An arginine on a helix of the target was the most distinctive residue of this site, a lone positive charge within reach of the binder's helix, while much of the neighbouring helical surface was acidic. The target was a bacterial protein annotated as a putative restriction endonuclease domain-containing protein. Every structure and every outcome described here was computed; nothing was measured in an assay.

Target sequence: MTVQPKTVTAEELLNLPDDGTRRELVRGELREMAPAGSEHGYVAGEIFGELRNHVKANGLGRTYTAETGFKISSDPDTVRAPDAAFVGQARLERMGEVSGYWPGVPDLVVEVVSPNDRSSEVLDKALDWLEAGCRMVLVAHPERRAVTVYRSREDIRVLTADAGDVVDGADVVPGWRLSLAEIFAQG

Starting minibinder, 63 residues: MEARVRQVGDEVEVIIRLDSGEEIEAEVDPDTVIRPDDPREQATVDTLLETARDFRERIARRR

Predicted complex (target, then binder):
């Protein structure tokens, strides 16, 4: 006879006392994260600001900052807090009122890498977002001044500031263009 | 320059179109090296190859 390990649910996570710790669930396993570094925060803020301003000006939907939890799978529960997210207007209207964690996968996710992140784990996270139904994942690499754009397993594109590249929101964030030279710290 | 990674069956390919117009399409293994003539393209190629190698490794883990 064996006792199964207890897993944490999204509701249990939501009801934890707020002690300032950032937390996620990965298939029921609680993960805690240190505060982000300043370069990470700067790059995430630059991307979020450009995205939020465009989305609001054009009525495209809603953007969410870091620390916003999205419940992307159940039994066991996974709740992820990307560095930025976008949900399109039509989905917001169909969803109605949302309390607690957002019950689903955003249309676009931004993840900014930190110096201690392993590259294989970053790739796994991006592909996991796509598998869950996210339509576009931006992975920003401050040290490389690069953004990798994940649309599908068949369409992963690398863009860099040094090459003068621009992220195109395509059909996911219509009309949105993000200049990489403008979002990364000057060398 | 265009720089893409894609899964094709159980393999991972990179597709690079340099500003010269040259196009490279290759399966990626741990020893693959690509050196563009323009040094401004090097960061793109380095990131691309790292991404492709990690993707190949993920596919292997899930077989």

That arginine was the target's Arg144. In the starting model, the binder's Glu50 formed a salt bridge with it and Thr47 a hydrogen bond. The binder met the target through two elements. Its first strand ran beside the target segment from Arg153 to Val158, where Ala3, Val5 and Gln7 made backbone-to-backbone hydrogen bonds. Its helix placed Phe55 against the target's Leu123, Leu127, Arg153 and Ile156, Leu48 against Val158, and Asp54 beside Ser119. Farther along, Arg58, Arg61 and Arg62 paired with the target's acidic Asp124, Asp128 and Glu131. Each mutant was built on the working design, which was replaced only when a mutant was predicted to be better.

The first mutant carried Thr51Trp and Phe55Trp, both on the binder's helix. Checked in silico, the pair looked like a severe downgrade, and the working design stayed as it was. Thr51 had only grazed the target's Leu123, Thr148, Tyr150 and Ile156, whereas Phe55 was well packed. The mutant complex could not be placed with confidence, so its contacts could not be read. Two larger side chains may have been too bulky for this closely packed face.

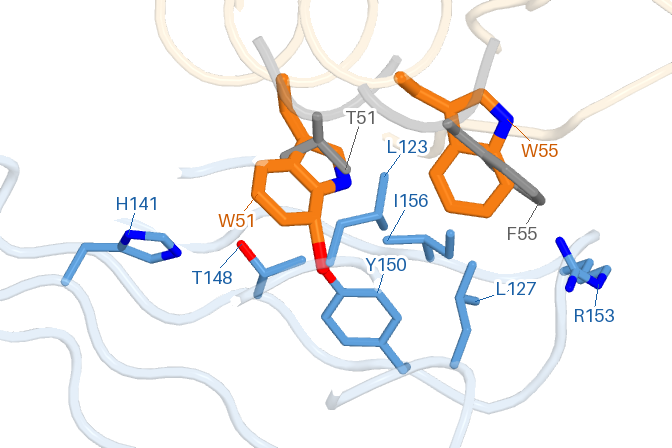
Thr51Trp and Phe55Trp near the target's Leu123, Leu127, His141, Thr148, Tyr150, Arg153 and Ile156, with old side chains in gray, new ones in orange and target residues in blue. The close-ups each come from a single predicted structure, whose polar contacts are dashed; some don't hold up in repeat predictions, and the text doesn't count them.

The next mutant combined Leu48Phe with Phe55Gln. For the binder in complex with the target, this was predicted to be a strongly affinity-reducing change, and it was not kept. Leu48 had packed on the target's Val158, and Phe55 on Leu123, Leu127, Arg153 and Ile156. The model again gave no trustworthy placement. Glutamine is polar, and probably a poor substitute for an aromatic ring against leucine and isoleucine, though the effect of Leu48Phe could not be separated.

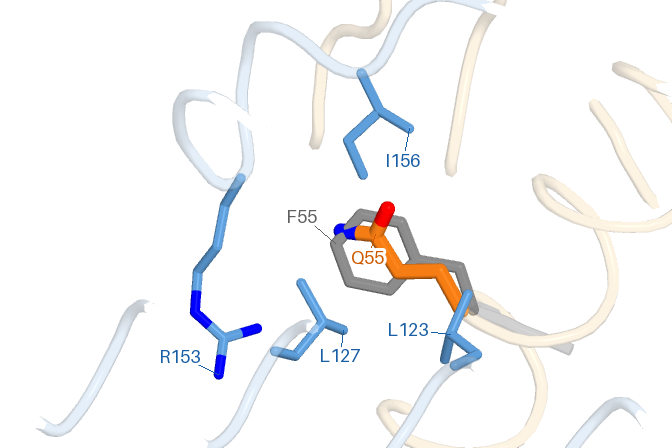
Phe55Gln, laid onto the earlier design's pose, with the target's Leu123, Leu127, Arg153 and Ile156.

Ala3Phe and Gln7Glu, both on the binder's strand, came next. The binder with this pair was predicted to be a weaker hit than the working design, which was retained. Phe3 kept the backbone hydrogen bond to the target's Val158, and Glu7 kept its own to Arg153 while adding a salt bridge with that residue. Glu2 also gained a salt bridge, with Arg157. On the helix, however, Arg58 lost its packing on Leu123 and Arg62 its salt bridge with Glu131. Those losses may have outweighed the new charge pairs, but the contacts did not settle the matter.

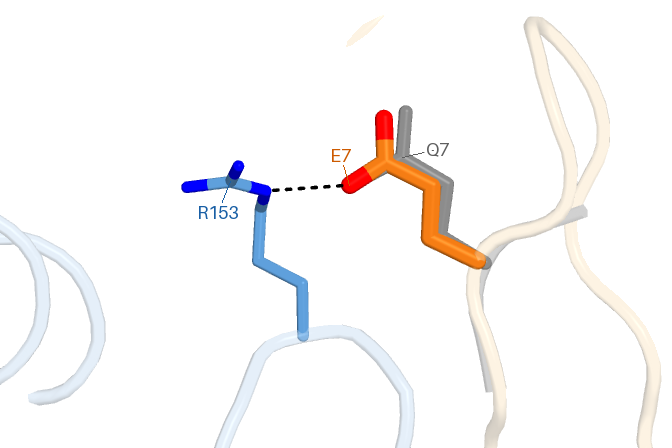
Gln7Glu beside the target's Arg153.

A further mutant held Arg40Ile and Asp46Pro, near the start of the binder's helix. The call was a prediction of much worse binding, and neither substitution was carried forward. Arg40 had lain at the fringe of the target's Asp162, and Asp46 at the fringe of Arg144, so little direct contact was at stake. No confident complex was obtained. Proline is poorly tolerated within helices, which may explain the failure better than any lost contact.

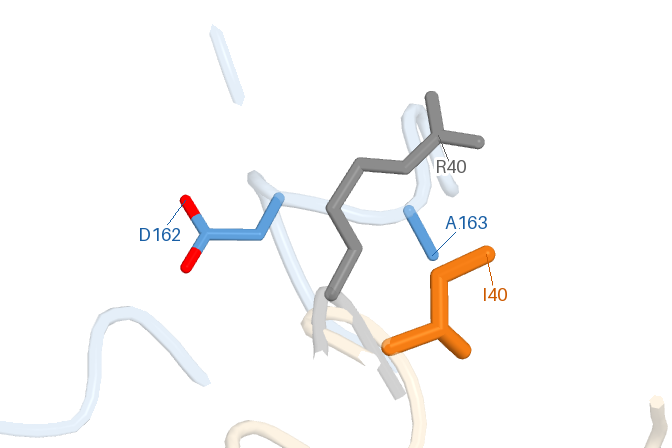
Arg40Ile near the target's Asp162 and Ala163.

Arg6Glu, on the strand, was then paired with Phe55Tyr, on the helix. Judged against the working design, the mutant was predicted to confer greatly diminished binding, so the design was unchanged. Arg6 had packed on the target's Glu154; Glu6 held no steady contact. Tyr55 still packed on Leu127 and Arg153 but no longer on Leu123 or Ile156. The whole pose shifted: Ala3 exchanged its backbone partner Val158 for Ile156, and Met1 took up Val158. Placing a negative charge near Glu154 probably did not help, but the two substitutions could not be told apart.

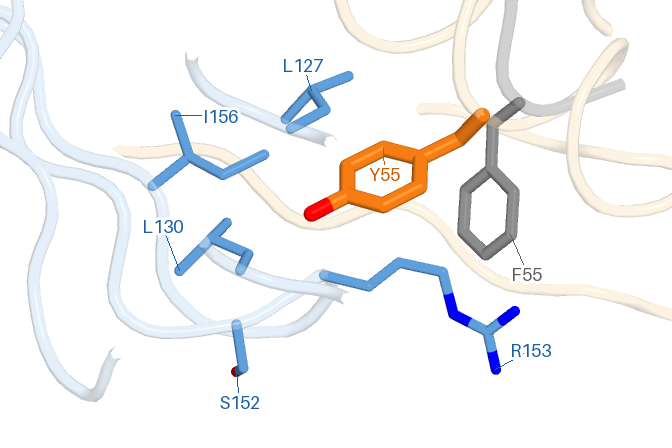
Phe55Tyr with the target's Leu127, Leu130, Ser152, Arg153 and Ile156, the old binder being laid onto the new pose.

Ala3Gly and Arg6Tyr kept the attention on the strand. Checked in silico, this mutant looked like a large downgrade, and it was set aside. Ala3 had been joined to the target's Val158 through its backbone; Gly3 made only marginal contact with Ile156, Arg157 and Val158. Tyr6 still packed on Glu154, as Arg6 had. Glycine's flexibility may have loosened the strand, although Arg6Tyr also removed a positive charge beside an acidic residue.

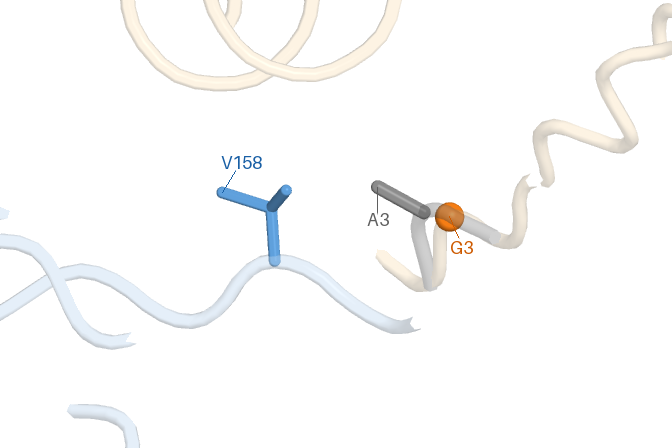
Ala3Gly beside the target's Val158.

Leu48Tyr was next made together with Glu57Asp, both on the helix. For the binder in complex with the target, the pair was predicted to be strongly affinity-reducing, and the working design stood. Position 57 had no steady contact before or after. Tyr48 still packed on the target's Val158, but Thr44 lost its contacts with Val158 and Thr160, and Thr47 its hydrogen bond to Arg144. Thr51 gained a hydrogen bond to Arg144 and packing on Val158. The larger tyrosine may have displaced its neighbours.

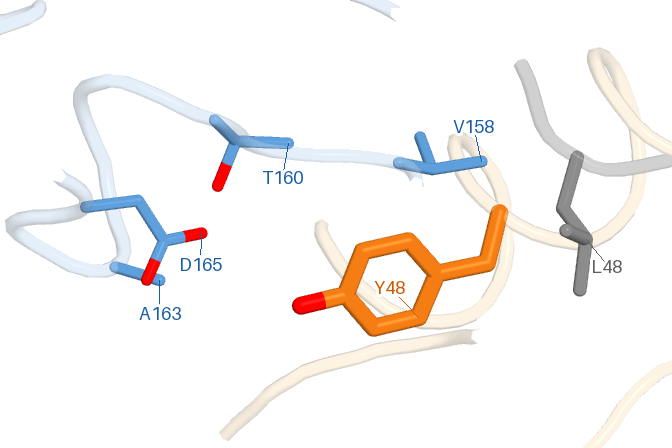
Leu48Tyr with the target's Val158, Thr160, Ala163 and Asp165.

The following mutant carried Arg4Ile and Val5Ala, adjacent on the strand. The binder with both was predicted to be a stronger hit than the running best and became the working design. Arg4 had packed on the target's Arg157 with two like charges close together; Ile4 kept the packing without the charge. Ala5 retained the backbone hydrogen bond to Ile156 but lost side-chain packing there. Relief of the arginine-arginine repulsion was a plausible reason, though Val5Ala was not tested alone.

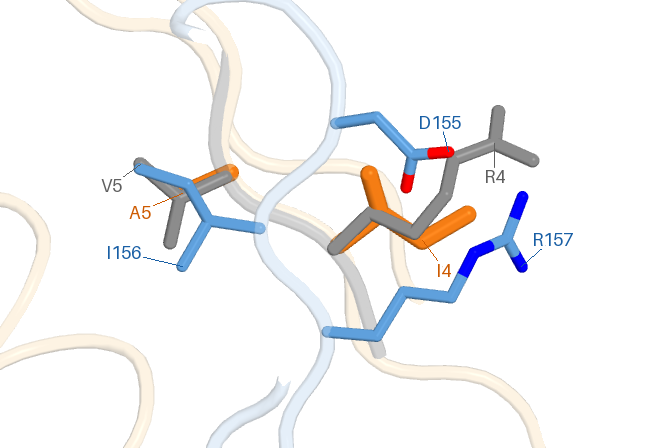
Arg4Ile and Val5Ala with the target's Asp155, Ile156 and Arg157.

On this new background, Ala3Glu was joined to Thr51Tyr. The call was again a prediction of much worse binding, and both were dropped. Ala3 had held its backbone hydrogen bond to the target's Val158, and Thr51 had lightly touched Leu123, Thr148, Tyr150 and Ile156. No reliable pose was found for the mutant. Tyrosine is much larger than threonine and may not have fitted, but Ala3Glu could equally have contributed.

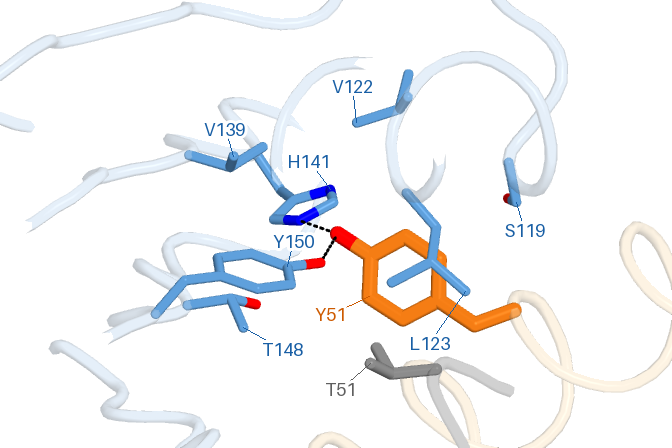
Thr51Tyr with the target's Ser119, Val122, Leu123, Val139, His141, Thr148 and Tyr150.

Glu2Asp and Ile4Val were both conservative substitutions on the strand. Judged against the working design, they were predicted to confer no appreciable change in binding, and the design was left alone. Asp2 grazed the target's Arg157 just as Glu2 had, and Val4 packed on Arg157 as Ile4 had. Since each replacement kept the character of the original, one acidic and one nonpolar, the similar result was unsurprising.

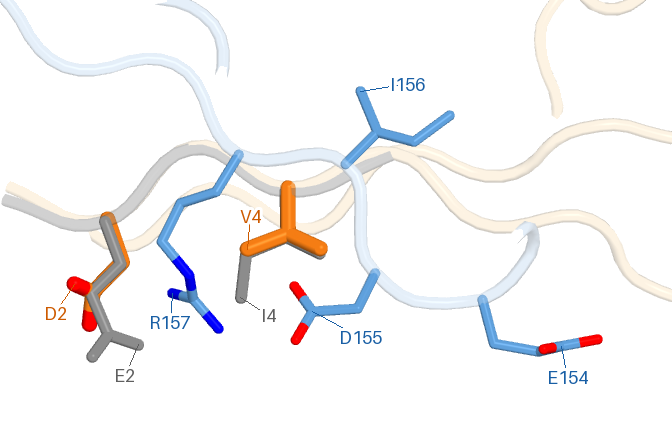
Ile4Val and Glu2Asp with the target's Glu154, Asp155, Ile156 and Arg157.

Ile4Glu, on the strand, and Thr47Leu, on the helix, were then combined. Checked in silico, the mutant looked like an upgrade, and both substitutions were carried forward. Glu4 still packed on the target's Arg157, though its charge also lay close to that of Asp155. Leu47 kept the packing of Thr47 on Arg144 and Val158 and added His141. The larger nonpolar side chain probably helped by covering more of the target, but the pair was not separated.

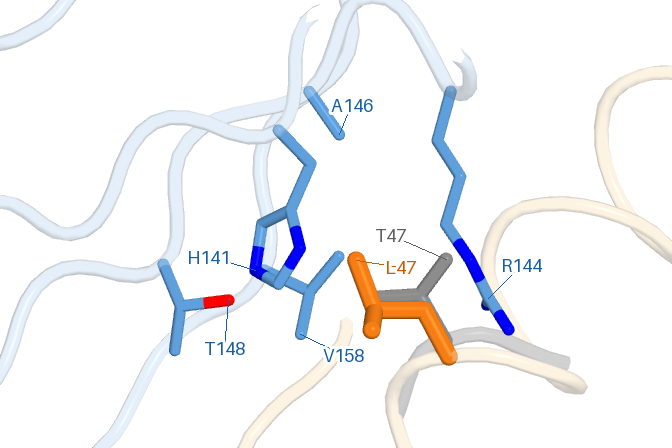
Thr47Leu with the target's His141, Arg144, Ala146, Thr148 and Val158.

Leu47Phe came with Asp54Ile, both on the helix. For the binder in complex with the target, this was predicted to be a strongly affinity-reducing change, and the working design was kept. Phe47 retained the contacts of Leu47 and also reached Ala146. Ile54 still packed on Ser119, Ser120 and Leu123, but the aspartate's hydrogen bonds to Ser119 and to the backbone of Ser120 were gone. Arg58 also lost its salt bridge with Glu131. Loss of a polar partner for the serines was the likeliest reason.

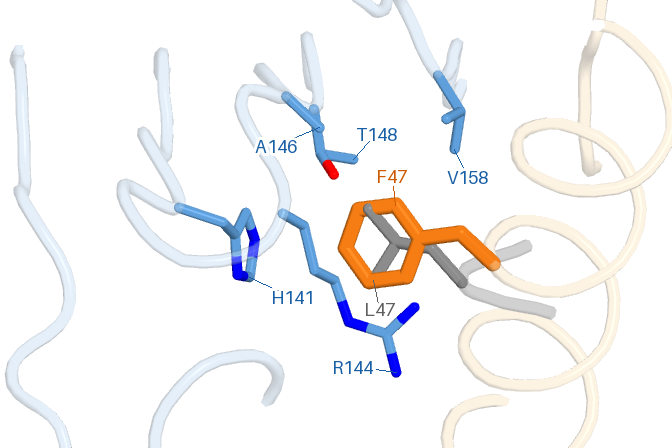
Leu47Phe with the target's His141, Arg144, Ala146, Thr148 and Val158.

Glu4Phe and Arg40Asn formed the next mutant. The binder with this pair was predicted to be a comparable hit to the working design, which was not replaced. Phe4 packed on the target's Arg157 as Glu4 had, while Asn40 only skimmed Asp162, on which Arg40 had packed. An aromatic ring can also sit favourably against arginine, which may be why the exchange at position 4 cost so little.

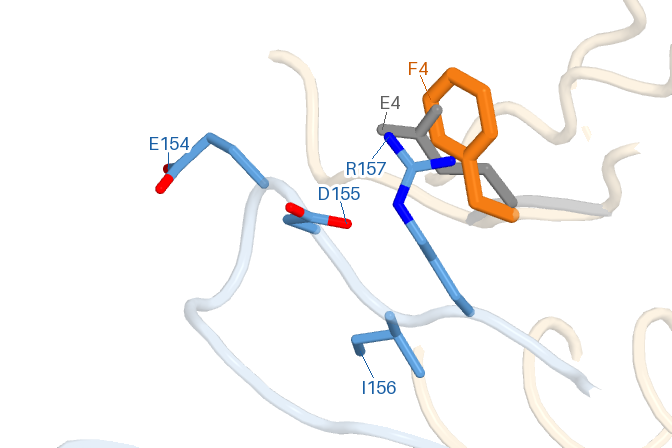
Glu4Phe with the target's Glu154, Asp155, Ile156 and Arg157.

Ala3Lys was tried with Thr51Phe. The call was a prediction of much worse binding, and neither was adopted. Before the change, Ala3 had its backbone hydrogen bond to the target's Val158, and Thr51 touched Leu123, Tyr150 and Ile156 only lightly. The mutant gave no dependable complex. Phenylalanine's bulk at position 51 was a possible cause, with the contribution of Ala3Lys unresolved.

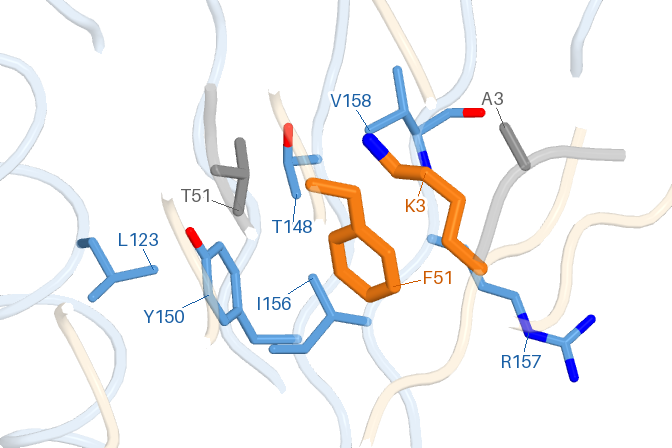
Ala3Lys and Thr51Phe, laid onto the earlier design's pose, with the target's Leu123, Thr148, Tyr150, Ile156, Arg157 and Val158.

Ala5Val, restoring the original strand residue, was paired with Asp54Met. Judged against the working design, the mutant was predicted to confer greatly diminished binding, and it was rejected. Val5 kept the backbone hydrogen bond to the target's Ile156 and regained packing there. Met54 packed on Ser119, Ser120 and Leu123 but lacked the aspartate's hydrogen bonds to the two serines. As methionine is nonpolar, that loss probably mattered more than the added packing.

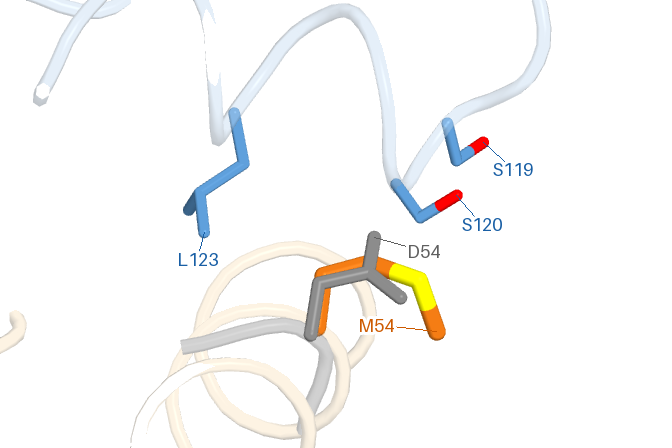
Asp54Met with the target's Ser119, Ser120 and Leu123.

Leu47Met was made alongside Arg61Gln, farther down the helix. Checked in silico, the pair looked like a downgrade, and the working design remained. Met47 kept the contacts with the target's His141, Arg144 and Val158 and added Ala146. Gln61 had no steady contact, whereas Arg61 had formed a salt bridge with Asp124. Loss of that charge pair was a reasonable explanation, though not an isolated one.

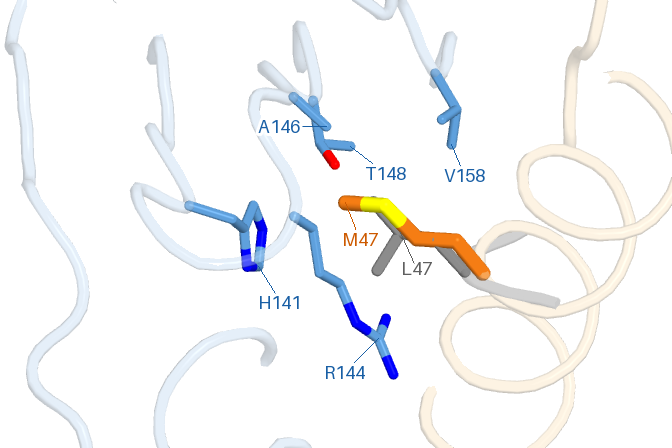
Leu47Met with the target's His141, Arg144, Ala146, Thr148 and Val158.

The last mutant carried Glu4Asp and Asp54Asn. For the binder in complex with the target, it was predicted to be strongly affinity-reducing, and neither substitution was kept. Glu4 had packed on the target's Arg157, and Asp54 had hydrogen-bonded to Ser119 and the backbone of Ser120. No confident pose emerged. Asparagine is similar in size to aspartate but uncharged, so the negative charge at position 54 may have been important.

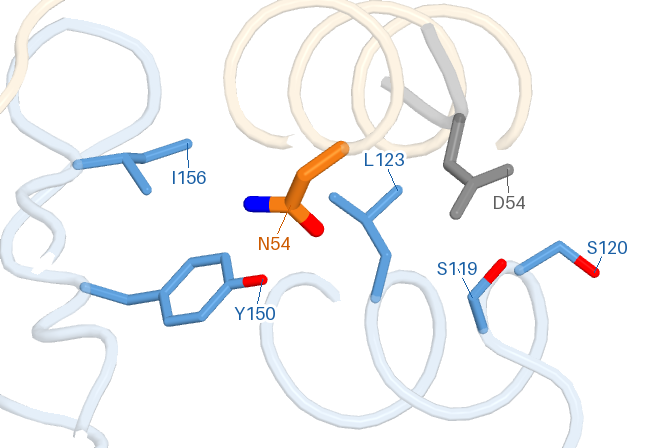
Asp54Asn, laid onto the earlier design's pose, with the target's Ser119, Ser120, Leu123, Tyr150 and Ile156.

The best design overall was therefore the one that combined Arg4Glu, Val5Ala and Thr47Leu relative to the start, and it was predicted to bind far better than the starting binder.

Final design: MEAEARQVGDEVEVIIRLDSGEEIEAEVDPDTVIRPDDPREQATVDLLLETARDFRERIARRR

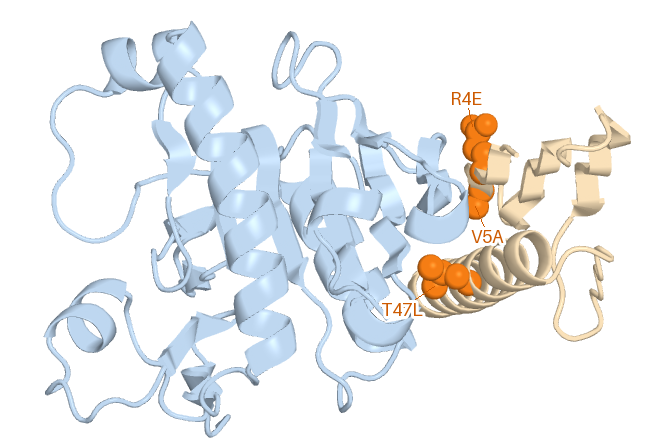
The whole final complex, with the target in pale blue, the binder in pale orange and the side chains that differ from the start as orange spheres.

Taken together, the predictions favoured a binder that paired its strand with the target's Arg153 to Val158 segment and laid a helix across the neighbouring surface. On the strand, alanine was the best residue found at position 3; phenylalanine, glycine, glutamate and lysine all appeared in weaker mutants, though always with a second substitution. Position 4, facing Arg157, was tolerant: isoleucine, valine, glutamate and phenylalanine all appeared in designs at or above the running best, and arginine was the residue to avoid. Small alanine served at position 5, where the backbone made the key contact. Arginine beside Glu154 at position 6 was best left in place.

On the helix, position 47 favoured leucine against His141, Arg144 and Val158, and Leu48 was best kept on Val158. Position 51 called for a small residue, since tryptophan, tyrosine and phenylalanine all appeared in failed mutants. Aspartate at position 54 was the choice for Ser119 and Ser120; isoleucine, methionine and asparagine all accompanied large predicted losses. Phenylalanine at position 55 suited the patch formed by Leu123, Leu127, Arg153 and Ile156, where tryptophan, tyrosine and glutamine did not prosper. Glu50 opposite Arg144, and Arg58 and Arg62 opposite the acidic helix, were never varied, but their charges matched the target, and losing Arg61 accompanied a weaker prediction. Because nearly every lesson rests on paired substitutions, each is best read as a preference of the model, to be tested one residue at a time.